The starting design is a nanobody that meets its target, a bacterial pimeloyl-ACP methyl ester carboxylesterase, largely through CDR3.

Target: MADRAAVVMLHGIGADARLWQPQAGSFAARGYRPVPLDFPGYGARPPVEAMDFEGLAADVEAAIAERGLERVVLLGHSMGGMVAQTLLRRRPDAYAAAILCATSPAFGNPSGEFQQKFVAARLKPLDEGRSMADMAEENFSHLTGPAGAGTPWRGHAIAVLGSTPSPTFRAAVRCLVTFDERASLGAIRVPVLCLAGEVDTNAPAPVMERMAGKIPGAEYRCMAGVGHLPNIEAPEAFDTIVLDFLDRHLPRNDTNERTA

Starting nanobody: QVQLQESGGGLVQAGGSLRLSCAASGSIDSNSVMGWYRQAPGKQRELVAAITSGGSAVYANSVKGRFTISRDNAANTVYLQMNSLKPEDTAVYYCNVDNFKNPYQDKDYWGQGTQVTVSS

Predicted starting complex, target first:
Amino acid sequence: MADRAAVVMLHGIGADARLWQPQAGSFAARGYRPVPLDFPGYGARPPVEAMDFEGLAADVEAAIAERGLERVVLLGHSMGGMVAQTLLRRRPDAYAAAILCATSPAFGNPSGEFQQKFVAARLKPLDEGRSMADMAEENFSHLTGPAGAGTPWRGHAIAVLGSTPSPTFRAAVRCLVTFDERASLGAIRVPVLCLAGEVDTNAPAPVMERMAGKIPGAEYRCMAGVGHLPNIEAPEAFDTIVLDFLDRHLPRNDTNERTA
Amino acid sequence: QVQLQESGGGLVQAGGSLRLSCAASGSIDSNSVMGWYRQAPGKQRELVAAITSGGSAVYANSVKGRFTISRDNAANTVYLQMNSLKPEDTAVYYCNVDNFKNPYQDKDYWGQGTQVTVSS
Repeated sequence: MADRAAVVMLHGIGADARLWQPQAGSFAARGYRPVPLDFPGYGARPPVEAMDFEGLAADVEAAIAERGLERVVLLGHSMGGMVAQTLLRRRPDAYAAAILCATSPAFGNPSGEFQQKFVAARLKPLDEGRSMADMAEENFSHLTGPAGAGTPWRGHAIAVLGSTPSPTFRAAVRCLVTFDERASLGAIRVPVLCLAGEVDTNAPAPVMERMAGKIPGAEYRCMAGVGHLPNIEAPEAFDTIVLDFLDRHLPRNDTNERTA
Repeated sequence: QVQLQESGGGLVQAGGSLRLSCAASGSIDSNSVMGWYRQAPGKQRELVAAITSGGSAVYANSVKGRFTISRDNAANTVYLQMNSLKPEDTAVYYCNVDNFKNPYQDKDYWGQGTQVTVSS
């Protein structure tokens, strides 16, 4: 069966491509090609000392071109959702669809008092000699909500969250506070799903809902009891929501899809 | 709190021009995004143009080349110059300020709207 689309999966600030493992089978079974990517500095890629959103977007564009991917869905989580928004600004009609998961349209002014305090707070444990591995279980606990309490993916997620190199995390935190795509949202011309966790304290659901209101025709869904890691905390509900969205917007061109 | 006062709407013949203004009162962050949206009868509200405090602008395809957004940061005012107006530009035009401090407390402010009517 030919792929309906390639789903380019973009991870958040403290993860890598492996965080998408729960989705690999289910997406493939629905005829979508899962394409989880590592950003520079993550996974098998060498650590980095600096990053910016234009460079991250260009890296994704290069990966798409190198793999010859033709019908592309962007699935972005957190910082990966910000990269997806950057990609959509650069090419507002080039993608088949996008899912913006647990993300934000802006992080603000990098010289702002909040942003400076945010950076300092996130880097302080690293400054004190702790590693991402040292903090992984605590970070998982703070990122997740009650719906994630029984997830079979807890150990996997903790291992992934703990694997981010310290220099890469520092660079990513500094990159995060530079993000702002608010002005471009209204120019997006592809189907978009904005997917929020109800109890997410990092990417609050009301902000996600307002973002959806700025994107033409965007759908908004909020997952009850879910925090910042929807695909880990409630993988079956996450898959149902995302795959049903994709099925509605990316029907197959042959009669197999129309046997109602 | 931010309050928005729109002006410049009205009735105009096709091919004509109008200039919309929106003055924002209250505390506007240096990282605000100002914009114009419109809603025609029977349609959803849509972006017309948006502009950052640094002057970067985005336009809906339907208005590119005909409309120009600008802002005066000192006056906290956003403008929309609308040239070569068409009957399909007829709508209520709303000023928007996305007054952002941090990702948890951003506020979205809307004007009451000003009617633009373009006759054939």

Numbering is sequential along each chain, not by an antibody scheme. The binder's CDR3 runs from the target's R182 past F107 and F114 to R210 and K214, pairing aspartates with the basic side chains. Binder V33, L47, A50 and V58 lie along the target helix spanning R182 to G186.

All structures and binding outcomes here are computational estimates, and none has been measured. Each candidate is compared with the parent, the best design up to that point. Swaps always name binder residues.

## Candidate 1: N31G/D98K/F100W

N31 touches the target's N109 and R182, D98 forms salt bridges with R182 and K214, and F100 rests against target A106, F107, G108 and R182. With all three swapped, the modelled interaction gets far weaker, and the nanobody cannot be placed reliably. A lysine facing basic residues is a plausible cause, though the other swaps may contribute.

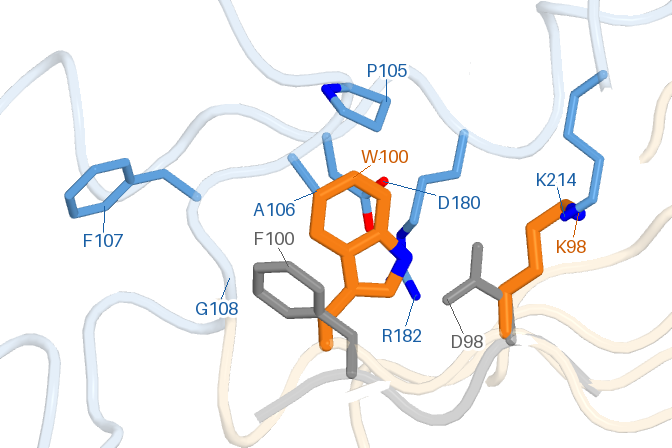
F100W and D98K are laid onto the parent's pose near target F107, R182 and K214, with old side chains gray, new ones orange and target residues blue. In every panel, a dashed line is a polar contact in that particular model; a bond that most other predictions lack is treated as absent in the text.

## Candidate 2: G54S

G54, in CDR2, has no consistent contact with the target. Predicted binding is essentially unchanged by the swap. Serine does not engage the target either, so the parent stays.

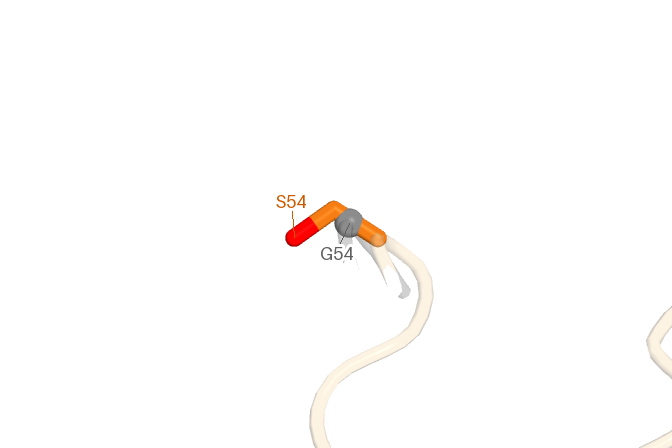
G54S is shown with no target residue close enough to draw.

## Candidate 3: S32E/N102L

S32 only grazes the target's R182, while N102 leans on F114. This candidate is predicted to bind worse. E32 gains no salt bridge, and although L102 still meets F114, its binder neighbours lose their grip: K101 on Q115, P103 on target F107, and Y104 on F114. The loop tip may sit less well, but neither swap is tested alone.

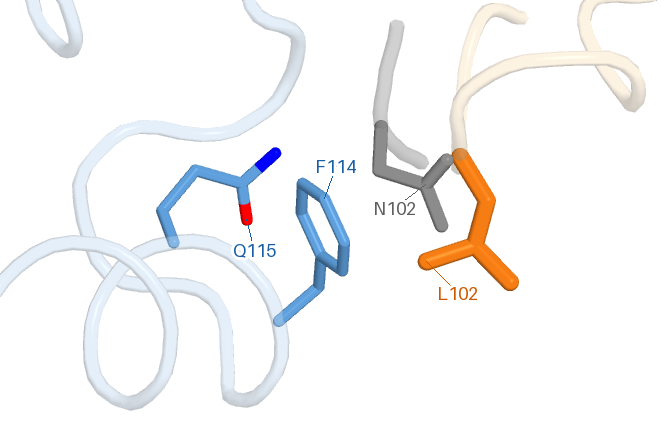
N102L is shown beside target F114 and Q115.

## Candidate 4: D98E/P103W

D98 bridges the target's R182 and K214, and P103 sits against target F107 and F114. The modelled interaction gets weaker. W103 reaches further, adding target S104 and P204, but E98 drops the R182 salt bridge, and binder Y37, F100 and Y104 each lose contact with a partner. The larger side chains probably unsettle the surrounding fit.

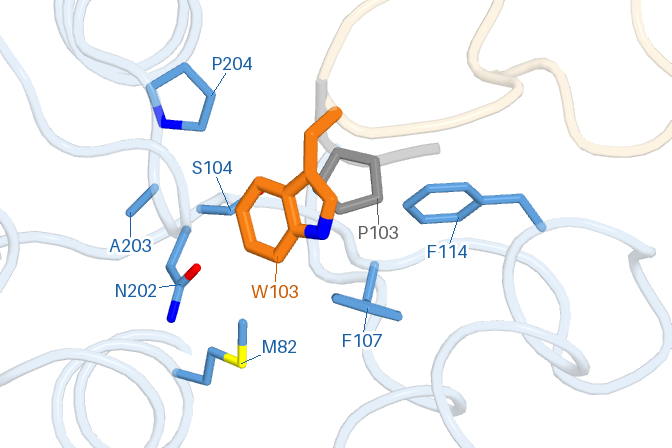
P103W is shown among target S104, F107, F114 and P204.

## Candidate 5: D106S

The binder's D106 forms a salt bridge with the target's R210. Serine here leaves predicted binding about level. It hydrogen-bonds to R210 instead, while binder N31 slips off N109. The charge at this position seems dispensable, but the parent stays.

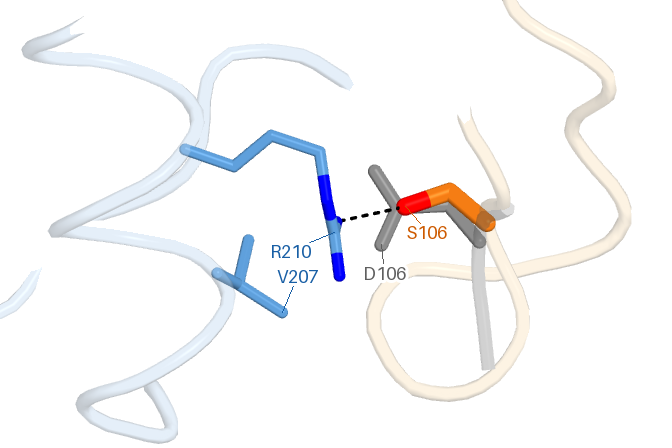
D106S is shown near target V207 and R210.

## Candidate 6: N31S/F100E

N31 contacts the target's N109 and hydrogen-bonds to R182 through the backbone, and F100 covers the target's 106–108 loop and R182. The modelled interaction holds roughly steady, so neither swap is kept. S31 preserves N31's contacts, whereas E100 merely brushes R182 and V207. Perhaps an acid near basic residues offsets the lost ring.

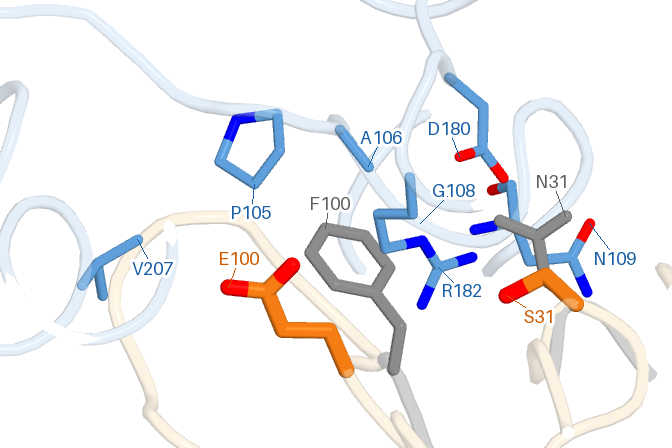
F100E and N31S are shown near target N109, R182 and V207.

## Candidate 7: S32W/N102I/D106Y

S32 is at the fringe of the target's R182, N102 touches F114, and binder D106 pairs with R210. Together, these swaps are predicted to bind worse. W32 finds no lasting partner, I102 stays on F114, and Y106 lies against target P105 and V207. Elsewhere, binder D98 loses its R182 salt bridge, and N31 and Y37 lose contacts too. Added bulk may be shifting the nanobody.

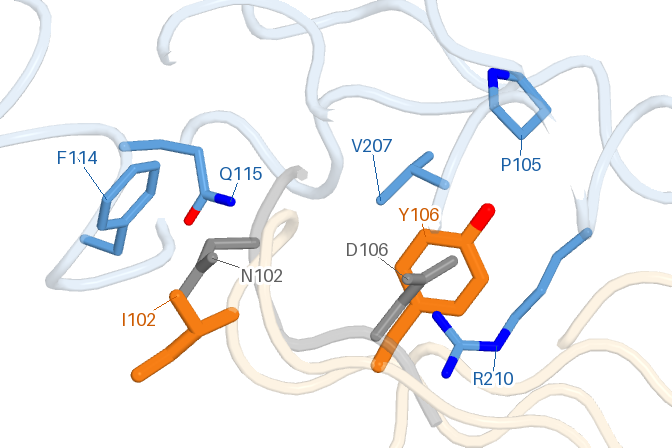
D106Y and N102I are shown with target P105, F114, V207 and R210.

## Candidate 8: V33I/P103D/D108G

V33 rests on the target's R182 and A183, P103 meets target F107 and F114, and binder D108 pairs with K214. The modelled interaction becomes much weaker, leaving no trustworthy binding arrangement. Putting a charge against aromatic rings and removing a salt bridge could both hurt, and their effects cannot be separated from that of V33I.

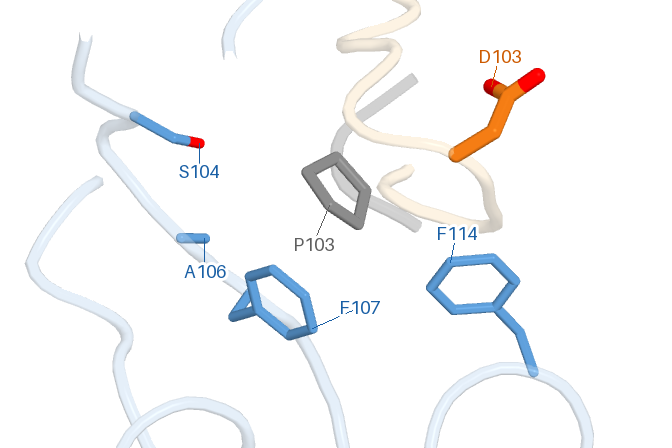
P103D is laid onto the parent's pose near target F107 and F114.

## Candidate 9: D106G

This candidate removes the side chain of binder D106, the partner of the target's R210. It is predicted to bind better and becomes the parent. G106 hardly reaches R210, while binder L47 gains contact with A187. Since serine was neutral, losing the charge is unlikely to be the whole explanation. Glycine's backbone freedom may let CDR3 settle more comfortably.

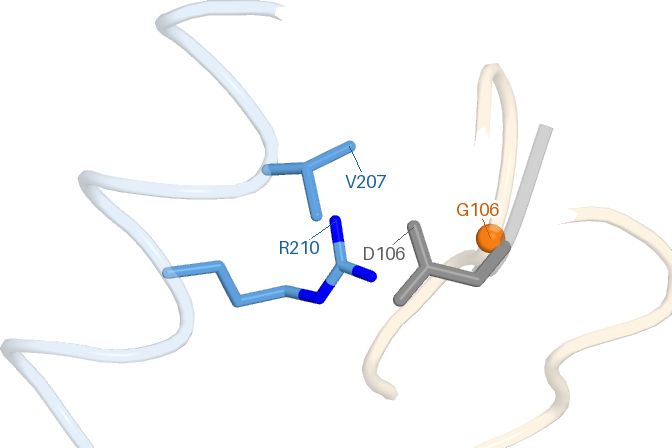
D106G is shown near target V207 and R210.

## Candidate 10: S30N/S32P/N96T

S30 and S32 lightly touch the target's N109 and R182, respectively, and in this parent N96 hydrogen-bonds to K214. The modelled interaction gets stronger, and all three swaps carry forward. None of the new residues holds a target contact, and the hydrogen bonds from binder N61 to R189 and K101 to Q115 disappear. The contacts do not explain the gain, though proline might steady CDR1.

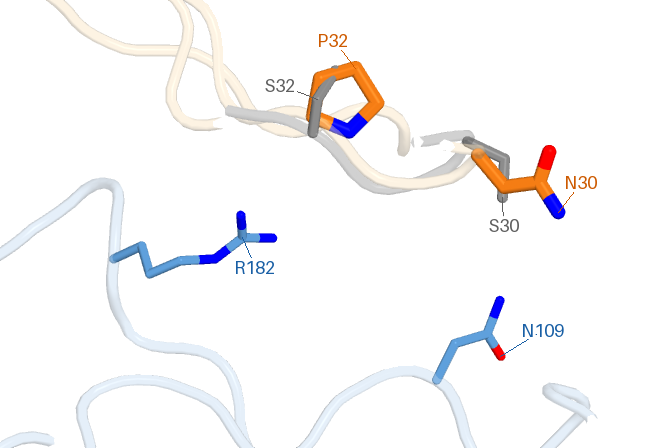
S30N and S32P are shown near target N109 and R182.

## Candidate 11: F100Q/K101E

F100 lies against the target's 106–108 loop and R182, and K101 now just skims Q115. This pair is predicted to bind better, giving a new parent. Q100 hydrogen-bonds to target S104, R210 and the backbone of A106 while still touching R182. E101 makes a backbone hydrogen bond to Q115, and binder D98 gains packing against R182.

Glutamine can both donate and accept hydrogen bonds, which may suit this polar spot better than the glutamate tried earlier. K101E also makes the loop more negative near a basic surface, so either swap could be responsible.

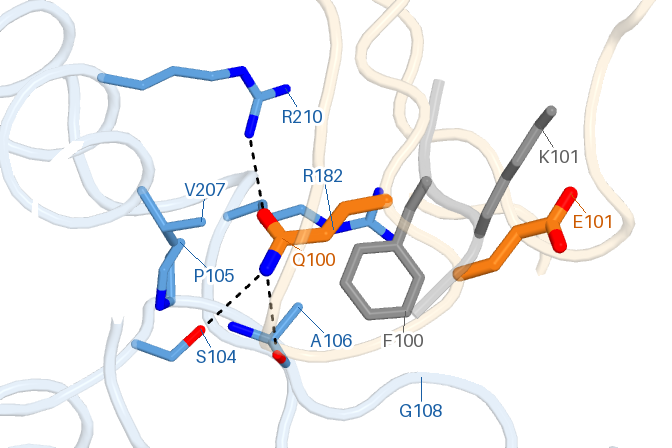
F100Q and K101E are shown with target S104, A106, R182 and R210.

## Candidate 12: Q100L/N102K

Q100 hydrogen-bonds to target S104, A106 and R210, and N102 contacts F114. With leucine and lysine in their places, the modelled interaction gets weaker. L100 nestles against target A106, G108 and R182 without those hydrogen bonds, and K102 leaves F114. Binder K107 also loses a backbone hydrogen bond to R210. Either the missing polar bonds or the lost F114 contact could account for the drop.

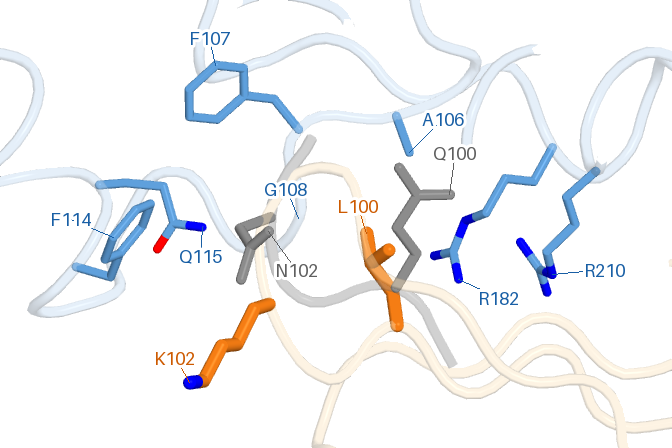
Q100L and N102K are shown near target A106, F114, R182 and R210.

## Candidate 13: N31W

N31 now contributes only its backbone hydrogen bond to the target's R182. Tryptophan makes no real difference to predicted binding, and the parent stays. W31 keeps that bond, spreads over target G108, N109 and P110, and hydrogen-bonds to the G108 backbone. Extra contact at this edge apparently buys little.

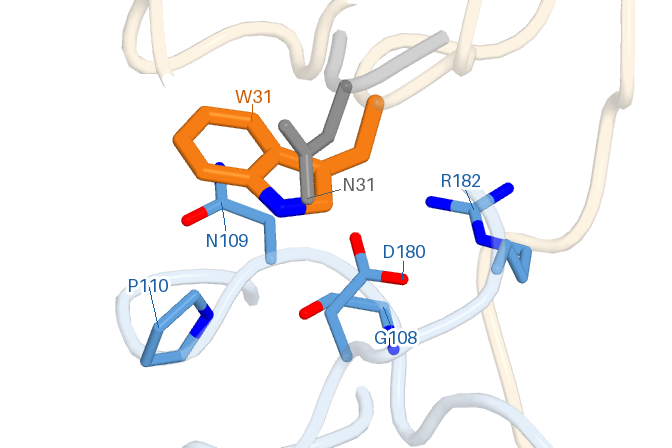
N31W is shown beside target G108, N109, P110 and R182.

## Candidate 14: D98E/P103V

D98 now forms salt bridges with the target's R182, R210 and K214, while P103 still sits on target F107 and F114. The candidate is predicted to bind far worse. V103 touches the same rings, but E98 keeps only the salt bridge to K214. Binder K107 loses its bond to R210, and new contacts from N30 to N109 and N99 to R210 do not compensate. Glutamate may be too long for this basic cluster, and proline may be needed to shape the loop.

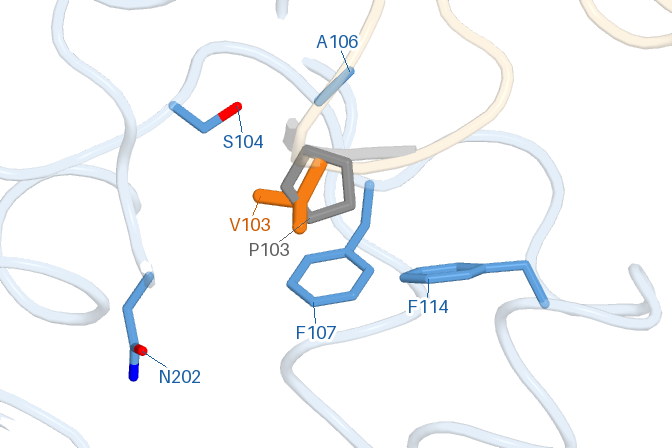
P103V is shown near target F107 and F114.

## What this target wants

The best design is candidate 11, carrying S30N/S32P/N96T/F100Q/K101E/D106G, and it is predicted to bind far better than the start.

Final nanobody: QVQLQESGGGLVQAGGSLRLSCAASGSIDNNPVMGWYRQAPGKQRELVAAITSGGSAVYANSVKGRFTISRDNAANTVYLQMNSLKPEDTAVYYCTVDNQENPYQGKDYWGQGTQVTVSS

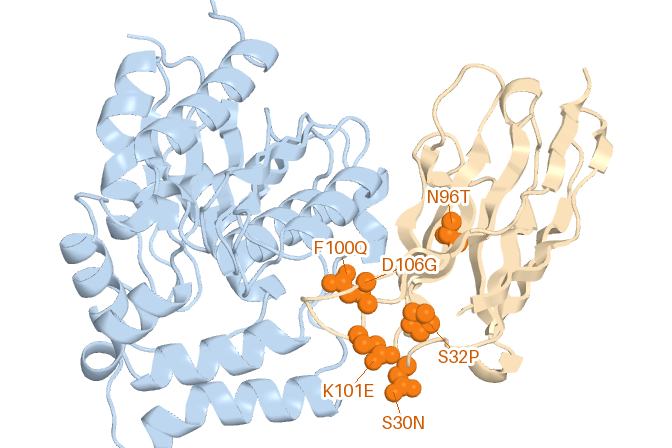
The final complex shows the target in pale blue and the binder in pale orange, with side chains that differ from the start as orange spheres.

The predictions favor a CDR3 that serves both a basic patch and an aromatic one. On the basic side, they favor a short acid at binder 98 among the target's R182, R210 and K214, with binder D108 also pairing with R210 and K214. Glutamine at 100 supplies hydrogen bonds, alongside glutamate at 101 and a flexible glycine at 106.

On the aromatic side, they favor keeping binder N102, P103 and Y104 against the target's F114, with the compact proline also on target F107. Binder V33, L47, A50 and V58 provide modest hydrophobic side chains along the target's R182–A187 helix, while positions 31 and 54 tolerate some change without predicted benefit.

The predictions argue against lengthening or reversing the acid at binder 98, replacing P103, or putting leucine, isoleucine or lysine at 102. Those swaps all came in combinations, so the blame on each is an inference.